The target is an ankyrin repeat domain-containing protein from Actinoplanes, possibly a single domain of it. Its binding site spans several helices and the neighbouring loops, and the binder is a 118-residue nanobody. All structures and binding effects here are computed predictions, not experimental findings.

Target sequence: MGDAYLAHHAVEMGDLESLREEIANGADIEAVLGNISLLQHALDVEISGIHGGHGMHVDLTALVLAAGADPFRKTGWNEISAVEMAEEGGHWLAVALFRAWGHRDS

Starting nanobody: EVQLQESGGGLVQAGGSLRLSCAASGSPLRLFESGWYRQAPGKQREVVAVILRSGFTSYVDSVKGRFTISRDNAKNTVYLQMNSLKPEDTAVYYCNVYLRTLEPYSEWGKGTLVTVSS

Modelled complex:
């Protein structure tokens, strides 16, 4: 039942509980809606929040990463990775998270 | 509910420049992913440039380095600066906004024609 559309909506609303539910229901974690993947969408929401003065938060990104999203996969319309997007957006907490994730594999 | 009006199209010689504008009314553009798309005669509409809510921008490879998308939230307007124009850039250019509400919301402008002569 997990629906990529519903997962993207949960990200749009910052609704962690709904996002967790959709992931548990088997949402396609790498699905693109519109022009971006779920991980790119989480970053866009978080970076928008930073620029809007709402603080730096990484909870949406962390949940999608934990669900199996690959932060190094080039995806979405323009084939950009989540790590590249986080770096360009100044989301240093997400960058730190992605680096920690990558180090556990080495 | 959002109304989009493109302007700035016209005829230009190869190597020239144009600036397209997309003025929005009804809702603030800062809430939307915005983009420029184009459709050449007999071809499918293709994405040219996208600007995300965060301000992140991306471009189709064929225009990278030549085109720049930007957004002015105070004027509620999205722009496409087109430099070093080529005949293959000839198309009708459309402005689009997208929001991932419970029912995804999208609106399109009516388009503005860009013709690049050789």
């Amino acid at each position: 039942m997990g629906d990529a559309y519903l997962a993207h909506h949960a990200v749009e609303m910052g609704d962690l509980e709904s996002l967790r539910e959709e992931i548990a229901n088997g949402a396609d974690i790498e699905a693109v809606l519109g022009n971006i993947s779920l991980l790119q969408h989480a970053l866009d929401v978080e970076i928008s929040g930073i620029h809007g003065g709402h603080g730096m938060h990484v909870d949406l990104t962390a949940l999608v990463l934990a669900a199996g999203a690959d932060p190094f996969r080039k995806t979405g319309w323009n084939e950009i990775s989540a790590v590249e997007m986080a770096e360009e957006g100044g989301h240093w907490l997400a960058v730190a998270l992605f680096r920690a994730w990558g180090h556990r594999d080495s | 509910e959002v109304q989009l009006q493109e302007s700035g199209g016209g005829l230009v010689q190869a190597g020239g420049s144009l600036r397209l504008s997309c003025a929005a009314s009804g809702s603030p553009l800062r809430l939307f992913e915005s983009g420029w798309y184009r459709q050449a005669p007999g071809k499918q509409r293709e994405v040219v440039a996208v600007i995300l809510r965060s301000g992140f921008t991306s471009y189709v490879d064929s225009v990278k380095g030549r085109f720049t998308i930007s957004r002015d939230n105070a004027k509620n307007t999205v722009y496409l600066q087109m430099n070093s124009l080529k005949p293959e850039d000839t198309a009708v250019y459309y402005c689009n906004v997208y929001l991932r509400t419970l029912e995804p919301y999208s609106e399109w402008g009516k388009g503005t024609l860009v013709t690049v002569s050789s």

Numbering runs sequentially along each chain, without an antibody scheme. Initially, the nanobody's CDR3 loop lies along target Tyr5, His9 and Glu12, while CDR2 reaches target Asp44, Trp77 and Met85. Each design alters the running best, at first the starting nanobody, and is compared with it. Substitutions are always in the binder.

Q: Is predicted binding worse or better with Leu99Tyr/Pro104Gly? In CDR3, Leu99 grazes target Glu12 and Pro104 rests against target Tyr5.

A: Worse, by prediction. Tyr99 leans on Glu12 and binder Leu102 gains contacts, but Gly104 leaves the target. Either the added bulk or a looser loop could be responsible.

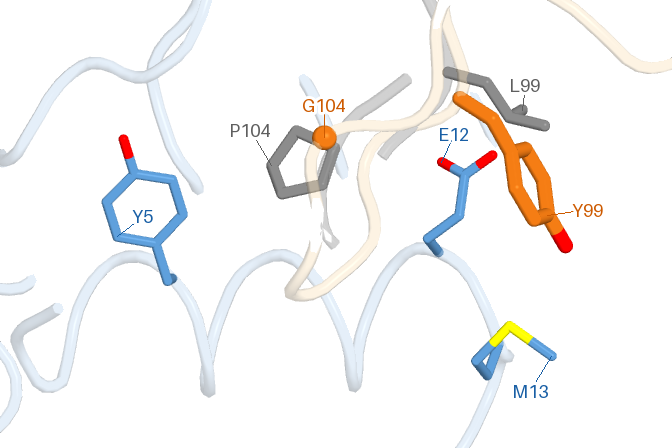
Leu99Tyr/Pro104Gly near target Tyr5, Glu12 and Met13, with old side chains gray, new ones orange and target residues blue. These views use one predicted model apiece and draw its polar contacts as dashes; the text goes by what most predictions agree on, which may be fewer bonds.

Q: What would you expect from Tyr59Phe/Leu102Gly? Tyr59 in CDR2 brushes target Trp77, while Leu102 lies against target His9 and hydrogen-bonds through its backbone to His9 and Tyr5.

A: Expect much weaker binding, with no reliable placement on the target. Glycine may leave that backbone too mobile, though the lost tyrosine hydroxyl could also matter.

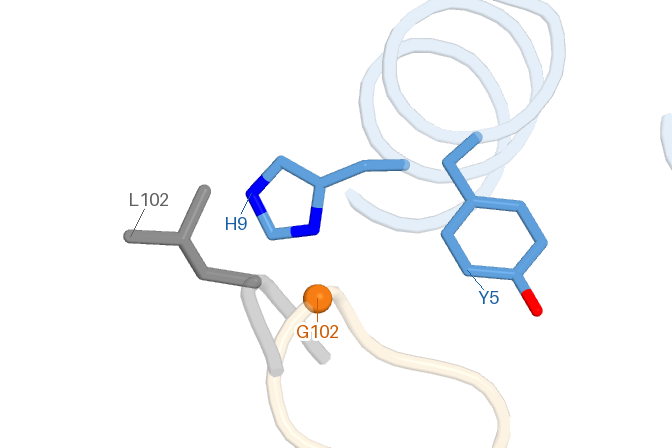
Leu102Gly beside target Tyr5 and His9.

Q: Is the binder predicted to bind better or worse after Leu52Ile/Ser58Gly/Tyr59Asn/Arg100Lys? Leu52 meets target Ile36 and Asp44, Ser58 meets target Trp77 and Asn78, and Tyr59 skims Trp77. Arg100 stretches across target Glu12, Leu33, Ile36 and His41.

A: Far worse, the prediction suggests, and the pose is uncertain. Even chemically similar replacements change shape, and these may disturb both loops at once.

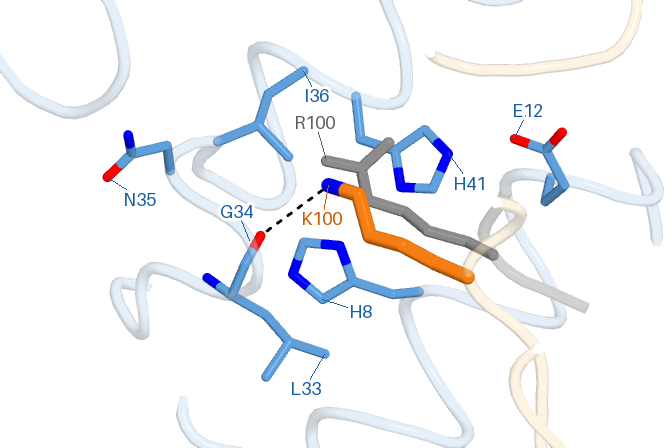
Arg100Lys among target Glu12, Leu33, Ile36 and His41.

Q: Can you estimate whether Arg53Pro/Leu102Glu improves, impairs or maintains predicted binding? Arg53 in CDR2 forms a salt bridge with target Glu12, and Leu102 sits on target His9.

A: It is predicted to improve it, and this design becomes the running best. The salt bridge goes, Pro53 only skims target Asp44 and Ser48, and Glu102 stays against His9. Binder Glu33, Ser54 and Ser58 gain hydrogen bonds to target Asn35, Ser48 and Asn78, respectively. Proline may favorably stiffen CDR2, but neither substitution is tested alone.

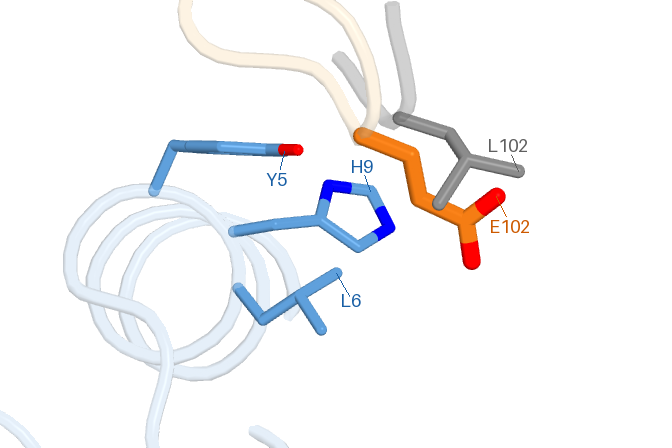
Leu102Glu beside target Tyr5, Leu6 and His9.

Q: Is modelled binding worse or better with Leu31Val/Glu33Asp/Val50Pro/Arg100Glu? In CDR1, Leu31 grazes target Glu12 and Glu33 hydrogen-bonds to target Asn35. Val50 touches target Trp77, and Arg100 contacts target Leu33, Ile36 and His41.

A: Much worse, as modelled, and the pose shifts. Val31 is out of contact, Asp33 turns to Trp77, Pro50 stays there, and Glu100 bonds to target His9. Binder Tyr37 also loses its bond to Asn35, so the hold on that target loop seems to unravel.

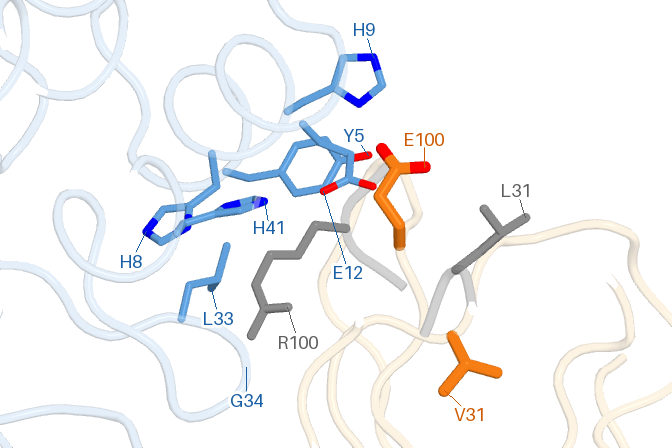
Arg100Glu/Leu31Val near target His9, Glu12, Leu33 and His41.

Q: What would you expect from Leu31Phe/Ser54Asn/Tyr98His/Arg100Tyr? Leu31 brushes target Glu12, and Ser54 hydrogen-bonds to target Asp44, Ser48 and His51. Tyr98 covers target Leu33 and Gly34, while Arg100 bonds to Leu33's backbone.

A: Expect far weaker binding; no convincing complex emerges. Asparagine may crowd the serine's close polar network, although any of the four could contribute.

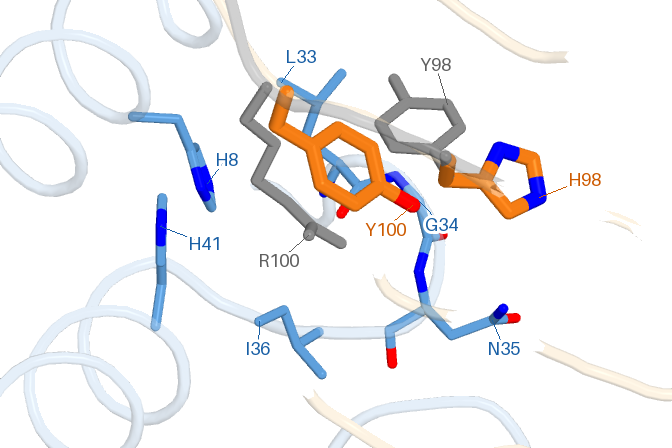
Arg100Tyr/Tyr98His, laid onto the earlier pose, near target Leu33, Gly34 and His41.

Q: Would the binder be expected to bind better or worse after Arg30Ser/Ser106Gln? Neither Arg30 in CDR1 nor Ser106 in CDR3 steadily touches the target.

A: Worse, according to the prediction. The new residues also stay clear. Binder Glu33 loses its bond to the backbone of target Asn35, while binder Phe56 gains target Ile80. Any effect appears indirect.

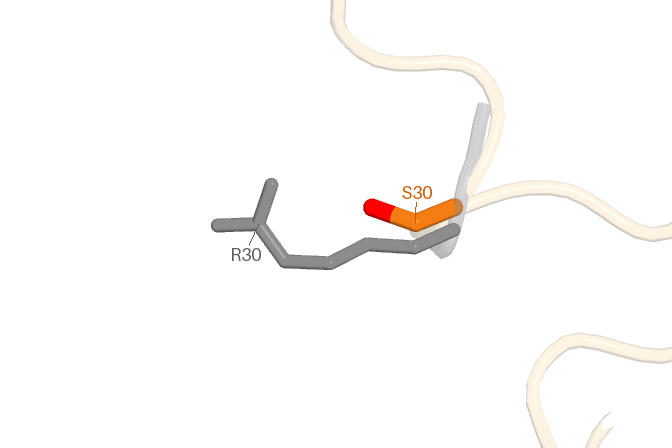
Arg30Ser, with no target residue close enough to draw.

Q: Does Leu31Gln/Pro53Asn/Ser54Ala/Arg100Tyr improve, impair or maintain predicted binding? Leu31 skims target Glu12, and Pro53 skims target Asp44 and Ser48. Ser54's hydroxyl bonds to Asp44, and Arg100 lies on target Leu33, Ile36 and His41.

A: It is expected to impair it severely. Gln31 makes no lasting contact, Asn53 gains a backbone bond to Asp44, and Tyr100 spreads over target His8, His9, Glu12 and His41. Ala54 lacks the hydroxyl and loses the backbone bond to target His51, which may outweigh those gains.

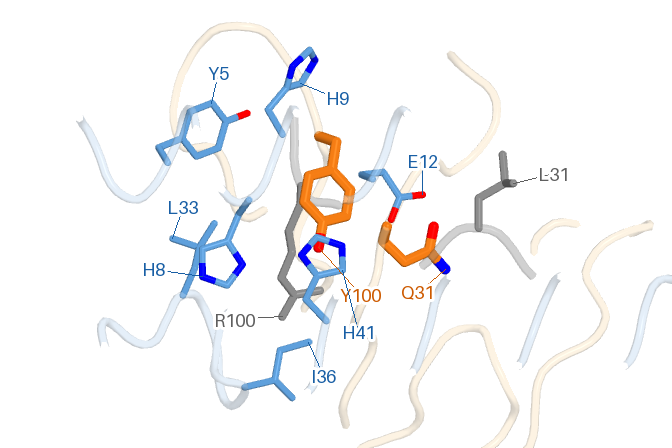
Arg100Tyr/Leu31Gln near target His8, His9, Glu12 and His41.

Q: Is computed binding worse or better with Phe56Lys/Pro104Ile? Phe56 in CDR2 rests on target Met85 and Glu88, and Pro104 on target Tyr5.

A: Far worse in the prediction, which finds no trustworthy pose. Lysine could in principle pair with Glu88, but it is probably a poor substitute for a flat, nonpolar ring against methionine. Ile104 may share the blame.

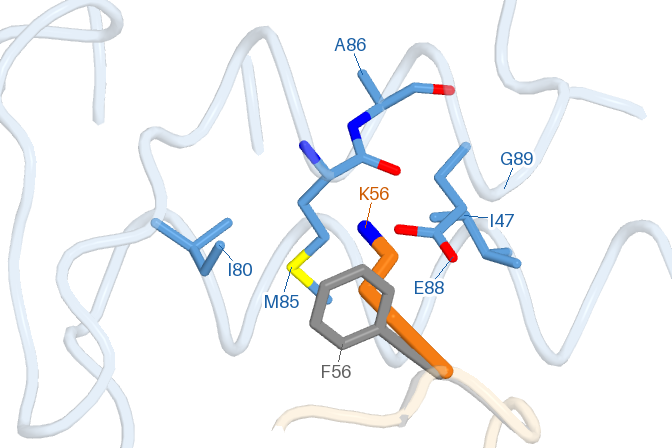
Phe56Lys, laid onto the earlier pose, near target Ile80, Met85 and Glu88.

Q: What would you expect from Arg100Val/Thr101Leu/Glu103Gly/Pro104Gly? Arg100 contacts target Leu33, Ile36 and His41, and Thr101 grazes target Tyr5 and His9. Glu103 has no steady partner, while Pro104 touches Tyr5.

A: Expect stronger binding, probably; this design becomes the running best. Val100 nestles against target Tyr5, His8, His9 and Glu12, and Leu101 against target His9, Glu12 and Met13. Gly103's backbone bonds to Tyr5, which Gly104 just brushes. The nonpolar pair seems to cover this helix well, perhaps helped by flexible glycines. Pro104Gly also appears in the first design, which ranks worse, so the credit belongs to the combination.

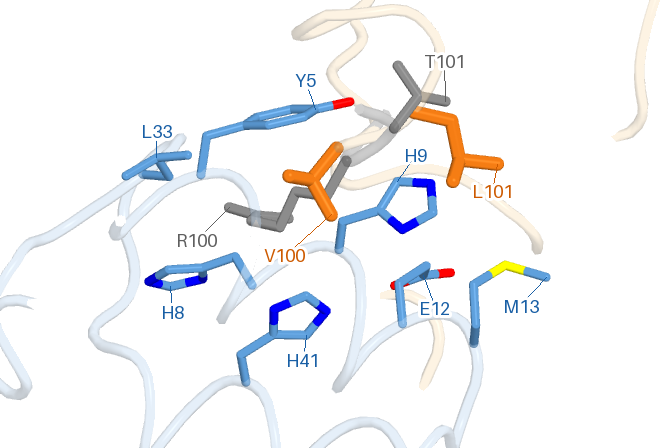
Arg100Val/Thr101Leu against target Tyr5, His8, His9, Glu12 and Met13.

Q: Is the binder predicted to bind better or worse after Leu52Asn/Tyr59Lys/Gly103Glu/Gly104Leu? Leu52 sits against target Ile36 and Asp44, and Tyr59 skims target Trp77 and Asn78. Gly103 bonds to target Tyr5, and Gly104 grazes it.

A: Much worse, apparently, as the model cannot place it with confidence. Polar asparagine probably suits Ile36 poorly, and replacing both glycines may restrict CDR3.

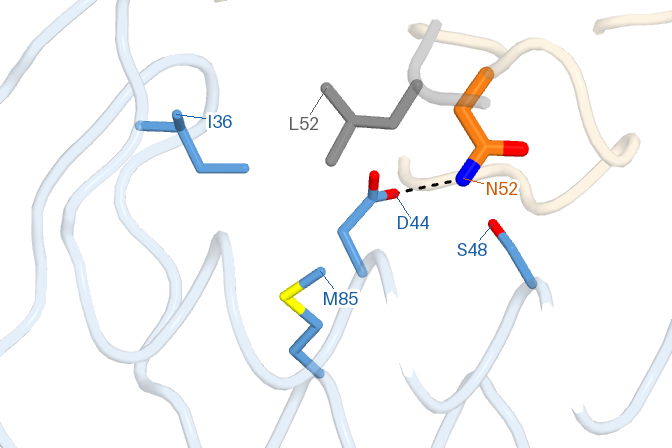
Leu52Asn near target Ile36, Asp44, Ser48 and Met85.

Q: Can you estimate whether Pro53Lys/Phe56Tyr improves, impairs or maintains modelled binding? Pro53 lightly touches target Asp44 and Ser48, while Phe56 lies on target Ile80, Met85 and Glu88.

A: It is predicted to impair it greatly, leaving the pose unresolved. Lysine gives up proline's rigidity, and tyrosine brings a hydroxyl to a partly nonpolar patch. Either might unsettle CDR2.

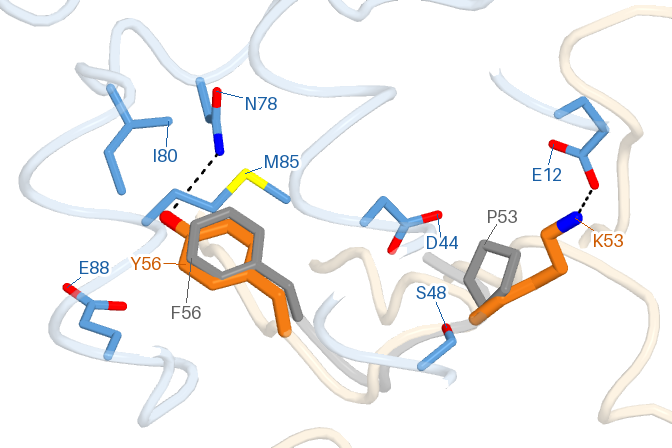
Phe56Tyr/Pro53Lys near target Asp44, Ser48, Ile80, Met85 and Glu88.

Q: Is predicted binding worse or better with Pro28Ile/Tyr105Arg? Pro28 in CDR1 and Tyr105 in CDR3 have no lasting target contacts.

A: Far worse, as computed. Neither replacement reaches the target, yet contacts rearrange: binder Glu33 loses its hold on target Gly34 and the Asn35 backbone, and binder Val47 leaves target Trp77. The original residues may support the loops' shapes.

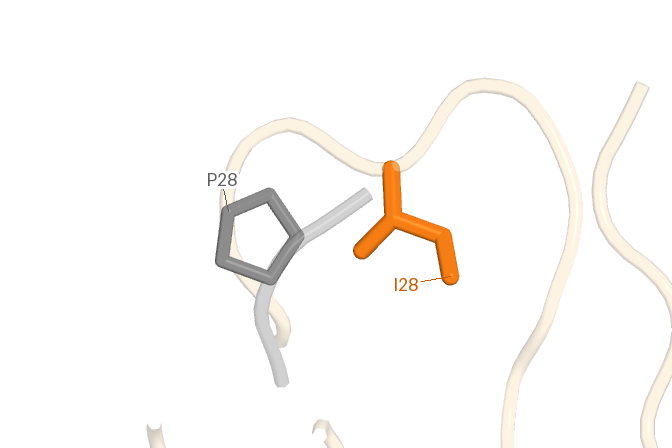
Pro28Ile, with the old binder laid onto the new pose and no target residue near enough to draw.

Q: What would you expect from Tyr98Leu/Leu99Phe? Tyr98 covers target Leu33 and Gly34, and Leu99 brushes target Glu12.

A: Expect much weaker binding. Leu98 hardly reaches its partners, Phe99 still only brushes Glu12, and binder Val100 slips from target Tyr5 and His9 toward Leu33. A broad ring at 98 may help position CDR3.

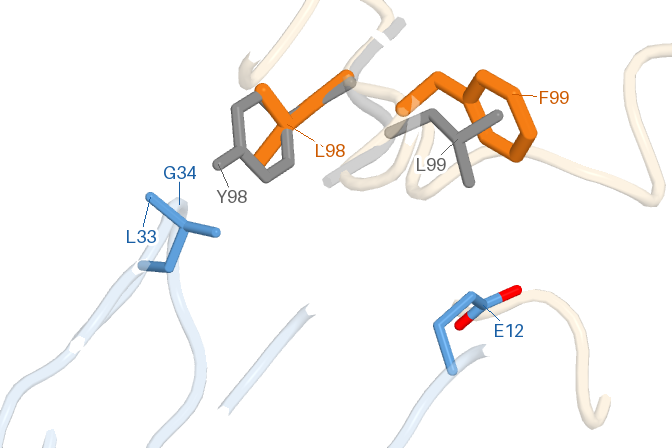
Tyr98Leu/Leu99Phe near target Glu12, Leu33 and Gly34.

Q: Would the binder be expected to bind better or worse after Glu33Ile/Ser58Arg? Glu33 hydrogen-bonds to target Asn35, including its backbone. Ser58 touches target Trp77 and bonds to target Asn78.

A: Far worse, the model suggests. Ile33 meets target Ile36, and Arg58 contacts target Trp77 and Ile80 and forms a salt bridge with target Glu88. These gains apparently cannot replace the hydrogen bonds to both asparagines.

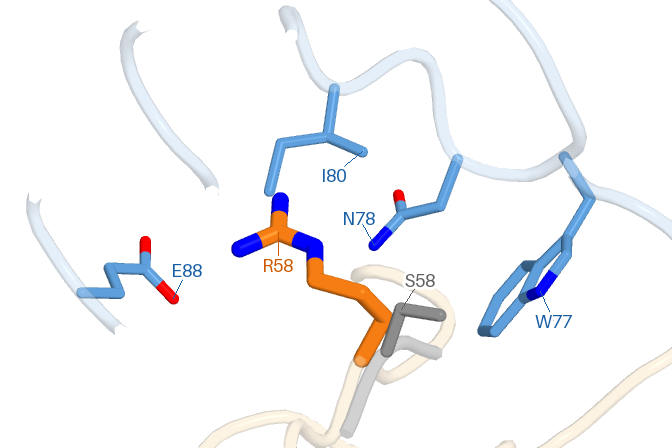
Ser58Arg near target Trp77, Asn78, Ile80 and Glu88.

Q: Does Leu31Met/Val50Ser/Ser58Lys/Leu99Val improve, impair or maintain computed binding? Leu31 is now out of contact, and Val50 touches target Asn35 and Trp77. Ser58 bonds to target Asn78, and Leu99 grazes target Glu12.

A: It is expected to impair it badly. Met31 and Val99 make no steady contact, Ser50 scarcely reaches Trp77, and Lys58 keeps Trp77 but loses Asn78. Binder Glu33 swaps Asn35 for Trp77. Removing valine's nonpolar surface may loosen the fit between these target loops.

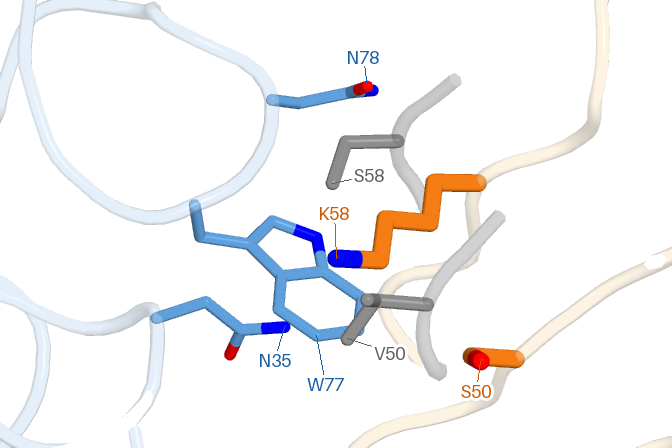
Ser58Lys/Val50Ser near target Asn35, Trp77 and Asn78.

Q: Is modelled binding worse or better with Glu33Leu/Tyr98Gln/Leu101Asn/Gly104Met? Glu33 bonds to target Asn35, and Tyr98 lies over target Leu33 and Gly34. Leu101 covers target His9, Glu12 and Met13, while Gly104 skims target Tyr5.

A: Much worse by prediction, with no dependable pose. A hydrogen-bonding side chain turns nonpolar while two packing side chains turn more polar, plausibly mismatching all three sites.

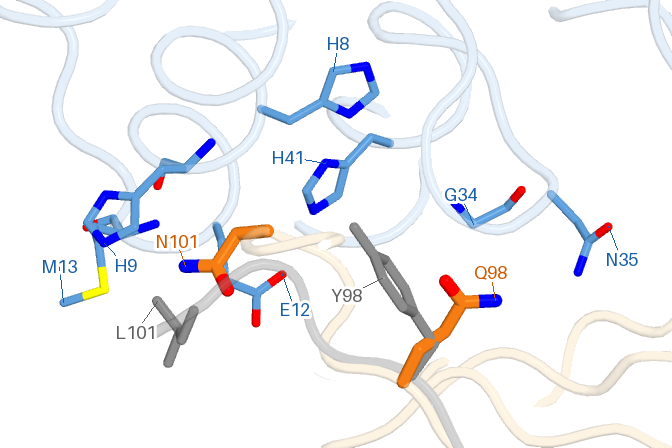
Leu101Asn/Tyr98Gln, laid onto the earlier pose, near target His9, Glu12, Met13 and Gly34.

Q: What would you expect from Phe56Leu/Leu101Ile? Phe56 contacts target Ile80, Met85 and Glu88, and Leu101 contacts target His9, Glu12 and Met13.

A: Expect far weaker binding. Leu56 keeps Met85 and Glu88 but trades Ile80 for target Gly89, and Ile101 retains only His9. Both remain hydrophobic, so shape and reach seem to matter.

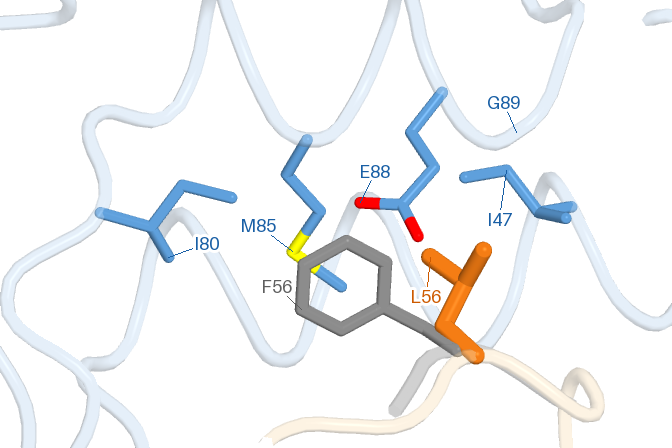
Phe56Leu near target Ile80, Met85, Glu88 and Gly89.

Q: Is the binder predicted to bind better or worse after Glu33Gln/Tyr98Ser/Leu99Ile/Gly103Asn? Glu33 bonds to target Asn35, and Tyr98 rests on target Leu33 and Gly34. Leu99 grazes target Glu12, and Gly103 bonds to target Tyr5.

A: Far worse, it appears, and the modelled placement is unreliable. Losing the ring at 98 and the charge at 33 could weaken the grip on one target loop, though the causes cannot be separated.

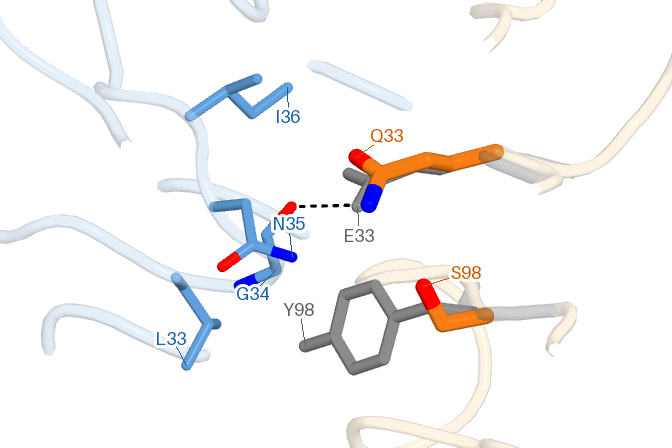
Glu33Gln/Tyr98Ser near target Leu33, Gly34, Asn35 and Ile36.

Q: Which design is best overall?

A: The tenth, which carries Arg53Pro/Arg100Val/Thr101Leu/Leu102Glu/Glu103Gly/Pro104Gly. Its predicted binding is far better than the starting nanobody's, and its interface is modelled with confidence.

Final sequence: EVQLQESGGGLVQAGGSLRLSCAASGSPLRLFESGWYRQAPGKQREVVAVILPSGFTSYVDSVKGRFTISRDNAKNTVYLQMNSLKPEDTAVYYCNVYLVLEGGYSEWGKGTLVTVSS

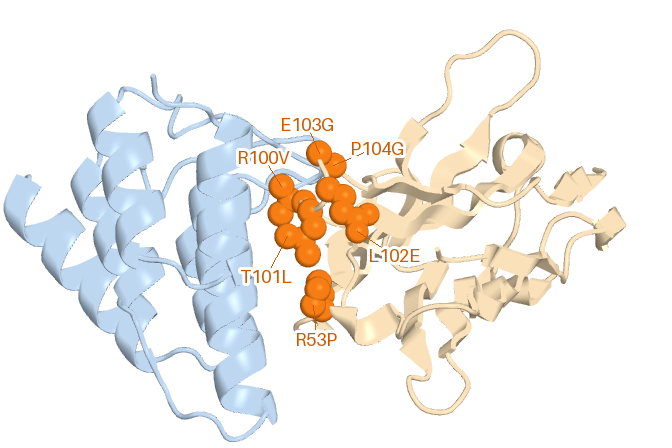
The whole final complex, target pale blue and binder pale orange, with side chains that differ from the start as orange spheres.

Q: What does this target want from a binder?

A: Along the target helix from Tyr5 to Met13, the predictions favor nonpolar Val100 and Leu101 in CDR3, followed by Glu102 and Gly103, whose backbones bond to Tyr5. At the target loop from Leu33 to Asn35, they favor the binder's aromatic Tyr98 and hydrogen bonds from its Glu33 and Tyr37.

In CDR2, they favor Leu52 against target Ile36, Pro53 beside a small, hydrogen-bonding Ser54 at target Asp44, and Phe56 over target Ile80 and Met85. Target Trp77 suits the binder's Val47, Val50 and Val60, with Ser58 bonding to the neighbouring target Asn78.

The predictions disfavor long, positively charged side chains at binder positions 56 and 58, losing the rings at 56 and 98, and replacing Glu33 or Ser54. They also caution against assuming that residues outside the interface are free to change. Because every design combines substitutions, these preferences are inferences about positions working together.